Designing a nanobody against HECTD4

The target is human HECTD4, a probable E3 ubiquitin-protein ligase: SGGDPTYAFNIRFTGEEVHGTSGSFRHFLWQVCKELQSSSLSLLLLCPSSAVNKNKGKYILTPSPITYGEEQLLHFLGQLLGIAIRADVPLPLDLLPSFWKTLVGEPLDPEQDLQEADILTYNYVKKFESINDETELEALCAEIASQHLATESPDSPNKPCCRFTYLTMTGEEVELCSRGRHILVAWENKDIYAAAIRSLRLRELQNVECVTAVRAGLGSIIPLQLLTMLSPLEMELRTCGLPYINLEFLKAHTMYQVGLMETDQHIEFFWGALEMFTQEELCKFIKFACNQERIPFTCPCKDGGPDTAHVPPYPMKIAPPDGTAGSPDSRYIRVETCMFMIKLPQYSSLEIMLEKLRCAIHYREDPLSG

The starting nanobody, numbered sequentially like the target: ELQLVESGGGLVQAGGSLTVSCAASGFTFSDYWMGWSRQAPGKERELVAGIGTGGSTYYADTVKGRFTISRDNAKNTLYLQMNSLKPEDTAMYYCAKGHSDIFTGPDYWGQGTQVTVSG

This is the structural model for those sequences.
């Protein structure tokens, strides 16, 4: 249909020949991932716990009935995951652990995964589970009724607190059982009510139809039958890399071009400046330097022995600038993103290095600059 | 230096059980997925079981429910417990060391151990 966002992603991938990557390709994948995690596509939903600063910025697959267009987008997401694996290009996707569990076929944990995805619902359910007598239940239901009146929601002006209904993660009120809108929560059924809410959330997280579509796309790139050998964490690492920048790891694997040494004064300023960066700033630095927000997860070298598995496939390199015109302090940092190479002027102080690095990461997010 | 040494093969009656094992050396065993491939006369080598670094497993449909793969990282040893054996399970069984990219397939095999199921 016209206006369907899937037309924006009608891109063909060959899979077989995705080799070490240009800066343009990495920037393209970054843009696609940002768009997938935007409110304009409704494919991914920020997990409810993010509203209370738990798992902030983590997404799940939107738990809603799947349309044909959404099925195609989910298939495409699966293809992206496969391409990330084959190309060693980490995708900047921030997906909840429950997604990775369902992708590889590991069962969800009804306590941990619910708590991580939706702490407010978890706490609500735990309140009902902890009640030991009918007086406590009556007090809780009165408290809930008071909160609904105070919220002034037009969708619940007469919502009797504690009927067998609940809001889905997308905000739709659904019945927890047949004729749930007509069933009051009472002492004799409070545990069934709590269990029904748990079941609702766990079904939303399991999201069988959406996960099936993602797996179909992934299967067009890699053999799905082997996924059962991966843990959820391993799958996340192979597709998305580490979600944080480990500065000591980066420093330990940085190479210095001819004429430079780790102990050179401006190199010490460089690392000193990066030690002052927040994780957000470090991600922008990596994006500036090689057109991706994450350092690739280390894959063993094909020709290396067993113990070379910890070498990055393309380490960061620091090189002198191409020219010598003018004062070093007046020059800008240049990069060759395809090579992960930083052409670093011999700045005269930490303060200048910090200023120049911050300038580069805030004003030069163009992947073709260099 | 890198070595995979299989043992435990032999002749067994249909319906019987057998355990084969693989002693690994020359690499950091816990960093790699491991598996068992088999090759019957006139057939291509097939992966029948695999186990990831975290212990998650794969089984081919022809053996699922009958075979169990396990690993002991402290002993650098891989095991395959084969139950309810059938004559079609007769094959040379190879210990396989995986590539770090699980989807590239194994990058090293042992010499194999023969399993023959009679009856």

All structures and binding outcomes here are computational predictions, not measurements.

Where does the T28N+T57S+F103W variant stand against the starting nanobody?

Prediction: Level with it, and equally poor. Neither settles convincingly on the target, so there are no contacts to compare. The start remains the parent sequence, the best design so far and the basis for the next variant.

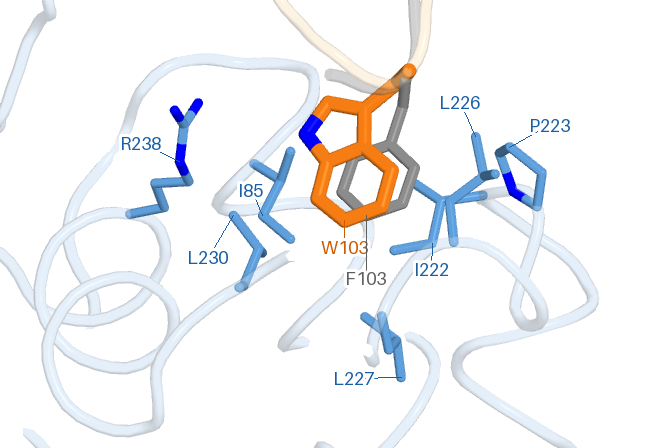
F103W near target Ile85, Ile222 and Leu230, with the old side chain gray, the new one orange and target residues blue. These views use one predicted model apiece and draw its polar contacts as dashes; the text follows the consensus of the predictions, so the two can differ.

Does G52S+S56R+H99S make the nanobody less effective at binding?

Prediction: No, far more effective, and a credible pose appears. In CDR2, Ser52 rests against target Met229, while Arg56 forms a salt bridge with target Glu106 and lies along Met229, Leu230 and Ser231. Ser99 in CDR3 has no consistent partner. Arginine's reach and charge plausibly help, but the substitutions arrive together and share the credit. This becomes the parent sequence.

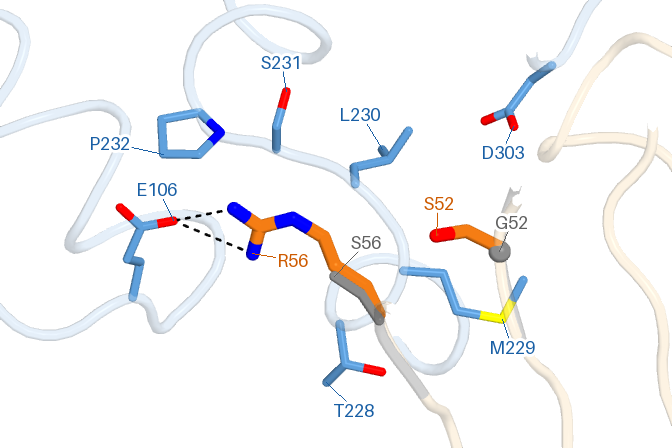
S56R and G52S near target Glu106 and Met229, with the old binder overlaid on the new pose.

How does F103W alone affect affinity?

Prediction: No discernible effect. Phe103 in CDR3 sits against target Ile85, Ile222 and Leu230. Tryptophan keeps these and reaches Pro223 and Leu227, but binder Ile102 loses target Leu230, among other changes. This hydrophobic patch seems to accept either aromatic ring. Phe103 stays.

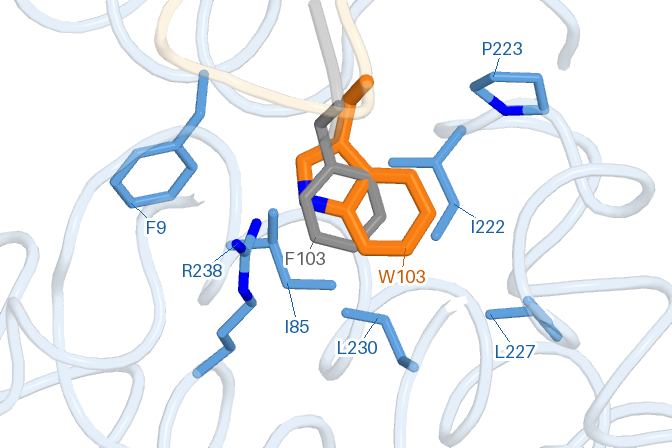
F103W beside target Ile85, Ile222, Pro223, Leu227 and Leu230.

Where does W33M+S52F+S99Y stand relative to the parent sequence?

Prediction: Far behind. Trp33 in CDR1 and Ser52 both lean on target Met229 in the parent, whereas the variant has no reliable pose. Losing the tryptophan ring or crowding positions 52 and 99 could be responsible. None of the substitutions is kept.

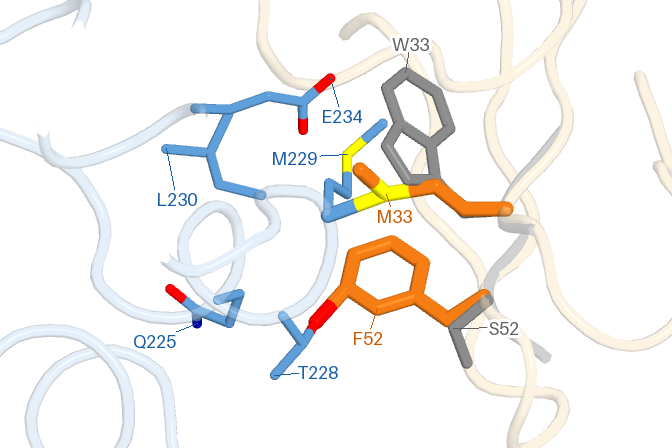
S52F and W33M near target Met229, with the old binder overlaid on the new pose.

Does I102F weaken binding?

Prediction: No, it is about equally effective. Ile102 in CDR3 touches target Met229 and Leu230, and phenylalanine adds Leu226 and Arg238. Meanwhile, binder Asp101 switches its salt bridge from target Arg238 to Arg86. The extra bulk appears tolerated without net benefit, so Ile102 stays.

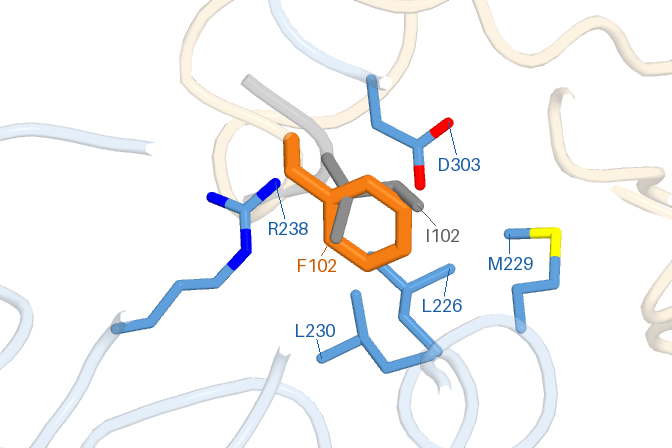
I102F among target Leu226, Met229, Leu230 and Arg238.

What does G54Y do to affinity?

Prediction: Nothing discernible. Gly54 in CDR2 has no lasting contact, while tyrosine lies along target Gly304 to Pro306 and hydrogen-bonds to the backbone of Gly304 and Gly305. The pose shifts, and binder Ser52 trades target Met229 for Asp303. Contacts with this probably flexible loop may be worth little. The parent is unchanged.

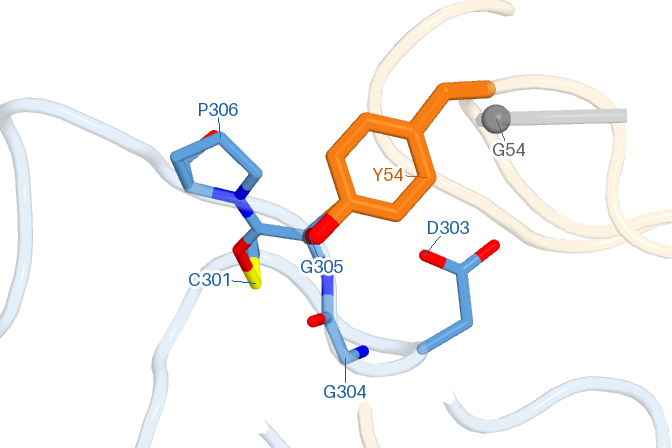
G54Y beside target Gly304, Gly305 and Pro306.

How does D31S+S99E+S100Y compare with the parent sequence?

Prediction: About level. Asp31 in CDR1 only grazes the target, and Ser99 and Ser100 lack stable contacts. In a shifted pose, Ser31 meets target Pro306, Glu99 pairs with target Lys302, and Tyr100 nestles against target Arg238, Pro300, Ala309 and His310, adding hydrogen bonds. The contacts do not explain why nothing improves, and the parent stands.

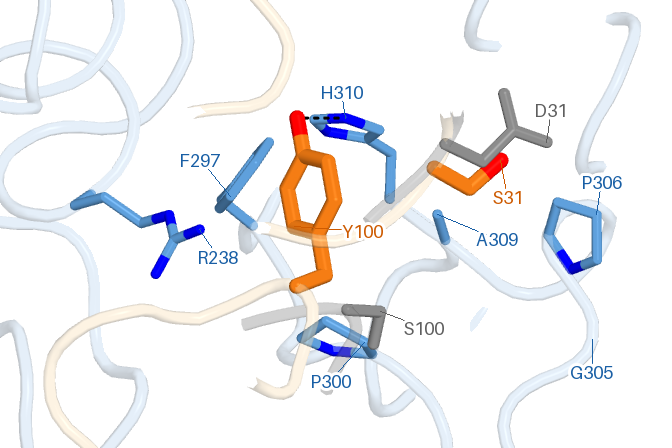
S100Y and D31S with target Arg238, Pro300, Pro306 and His310.

Is the nanobody a less effective binder with D31S+G50A+S99N+S100Y?

Prediction: No, a more effective one. Gly50 in CDR2 only brushes target Met229, but alanine's methyl group packs against it. Tyr100 reaches target Cys299 and Pro300, while Ser31 and Asn99 hold no steady contact. As the pose moves, binder Phe103 gains target Leu226 and Ser52 leaves Met229.

The previous variant also has D31S+S100Y, so the difference points to Ala50, to asparagine instead of glutamate at 99, or to how these combine with the rest. All four substitutions enter the parent sequence.

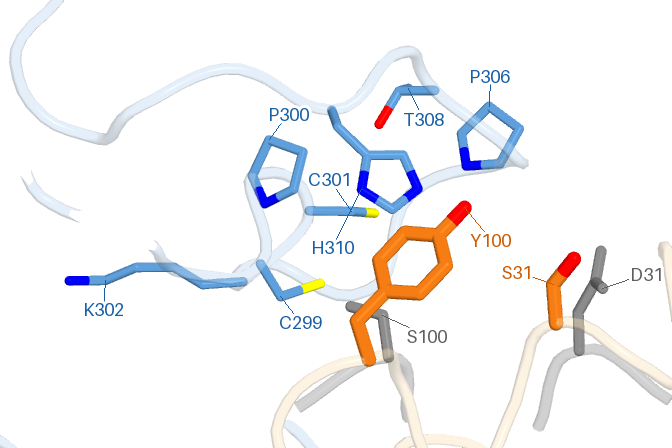
S100Y and D31S with target Cys299, Pro300 and Pro306.

What is the effect of A50F+I51L+Y58H+F103P on affinity?

Prediction: Affinity drops sharply, and no dependable pose remains. In the parent, Ala50 and Tyr58 press on target Met229, Ile51 skims it, and Phe103 covers the hydrophobic patch. Phenylalanine may overfill position 50, and proline both removes an aromatic ring and constrains CDR3, but their effects cannot be separated here. The variant is discarded.

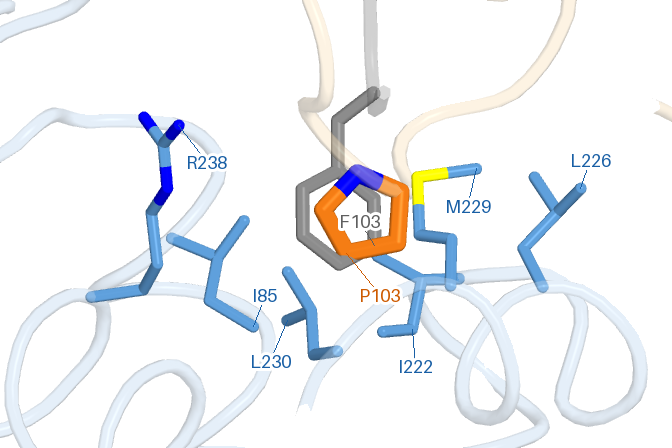
F103P near target Ile85, Ile222, Leu226 and Leu230.

Where does G54R+N99H+Y100T fall relative to the parent sequence?

Prediction: Slightly behind. In an altered pose, Arg54 makes salt bridges with target Glu234 and Asp303, which glycine cannot offer. However, Thr100 gives up tyrosine's packing on target Cys299 and Pro300 and scarcely reaches Cys301 and Lys302. Position 99 still has no regular partner. The lost ring may outweigh the new charge pairing, and the parent is retained.

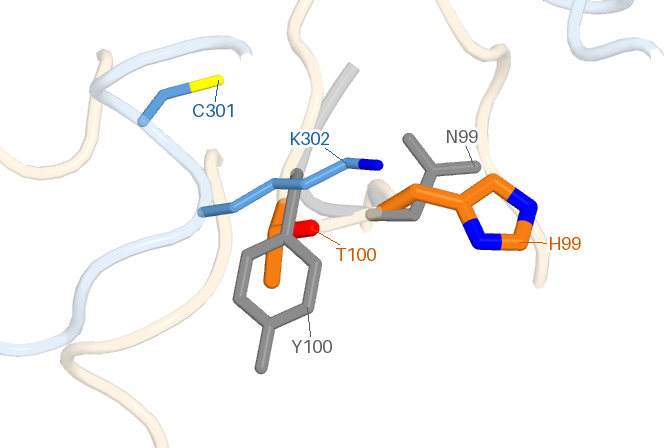
Y100T and N99H near target Cys301 and Lys302, with the old binder overlaid on the new pose.

Does S30D+S31D+G54R+N99T make binding less effective?

Prediction: No, slightly more effective. The pose shifts and Arg54 again pairs with target Glu234, also hydrogen-bonding to the Cys301 backbone and resting on Lys302. Binder positions 30, 31 and 99 have no persistent contacts before or after. Arg54, this time with Tyr100 intact, is the likeliest contributor, though it is not tested alone. This variant becomes the parent sequence.

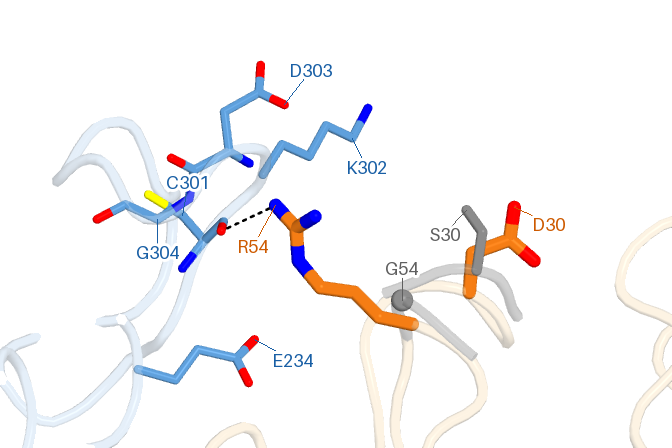
G54R and S30D with target Glu234, Cys301 and Lys302.

How does affinity respond to Y100W+T104I+G105M?

Prediction: It decreases. Tyr100 sits on target Cys299, whereas tryptophan moves to Gly305 and His310. Binder positions 104 and 105 have little or no contact before and gain none. The changed pose pulls binder Ile102 and Phe103 off target Leu226 and puts binder Asp31 near the like-charged target Asp303; either could hurt. The parent stays.

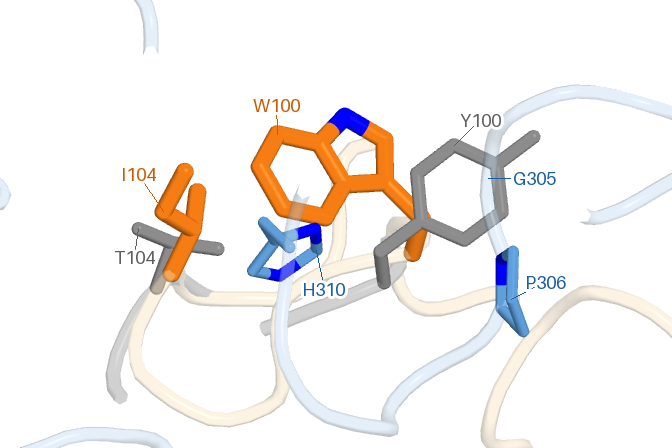
Y100W and T104I near target Gly305 and His310, with the old binder overlaid on the new pose.

Where does D30S+Y100H stand against the parent sequence?

Prediction: Behind it. Position 30 has no stable contact either way. His100 exchanges tyrosine's packing on target Cys299 for Cys301 and Lys302, with hydrogen bonds to the backbone from Pro300 to Asp303. The nanobody shifts, and its Phe103 loses target Leu226 and Arg238. The polar contacts apparently fail to repay the lost packing, so neither substitution is kept.

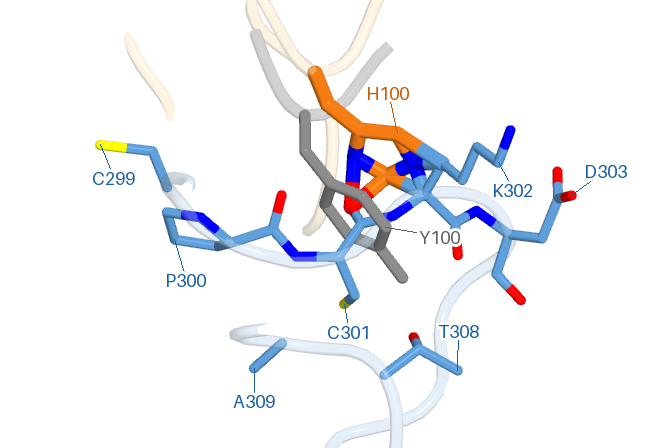
Y100H beside the target loop from Cys299 to Asp303.

Does F103Q render the nanobody less effective at binding?

Prediction: Yes, far less. Phe103 is surrounded by target Ile11, Ile85, Ile222, Leu226, Leu230 and Arg238. With polar glutamine as the only change, the nanobody can no longer be placed with confidence, which suggests the ring is a hydrophobic anchor. Phe103 is retained.

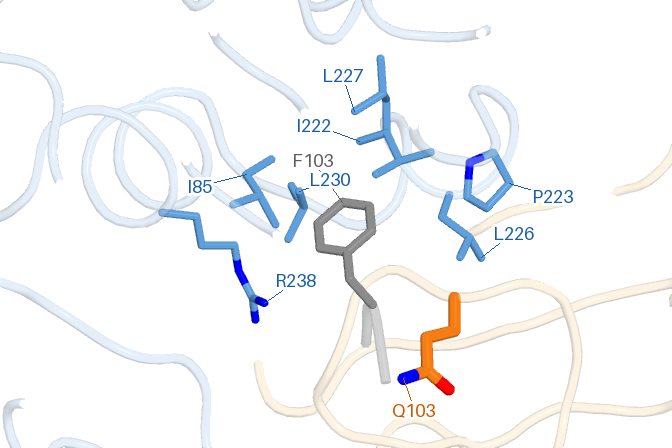
F103Q near target Ile85, Ile222, Leu226 and Leu230.

The best design overall carries S30D+G50A+G52S+G54R+S56R+H99T+S100Y relative to the start: ELQLVESGGGLVQAGGSLTVSCAASGFTFDDYWMGWSRQAPGKERELVAAISTRGRTYYADTVKGRFTISRDNAKNTLYLQMNSLKPEDTAMYYCAKGTYDIFTGPDYWGQGTQVTVSG

It is predicted to bind far better than the starting nanobody, with moderate confidence in the modelled interface.

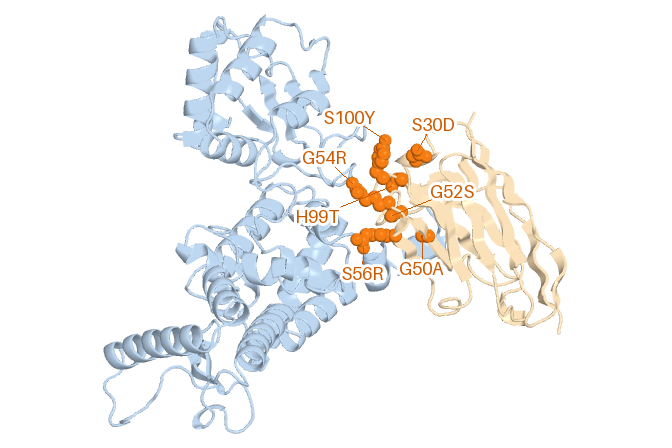
The final complex, with the target pale blue, the binder pale orange and side chains that differ from the start as orange spheres.

The predictions favor a binder that covers the target's hydrophobic surface around Ile222, Leu226, Met229 and Leu230. That calls for an aromatic residue at binder position 103 and a hydrophobic one at 102, with no evident reward for exceeding phenylalanine and isoleucine. Binder Trp33, Tyr58 and a small Ala50 gather around target Met229.

Around this core, the favored design pairs binder Arg56 with target Glu106, Arg54 with target Glu234, and Asp101 with target Arg238. It keeps Tyr100 against target Cys299: variants replacing that tyrosine with threonine, tryptophan or histidine all fall back, though each carries other substitutions.

The predictions argue against a polar side chain at 103 and, less certainly, against proline there or bulky replacements at 50 and 52. Extra contacts with the target loop from Pro300 to His310 do not reliably help, especially when packing on target Leu226 is lost.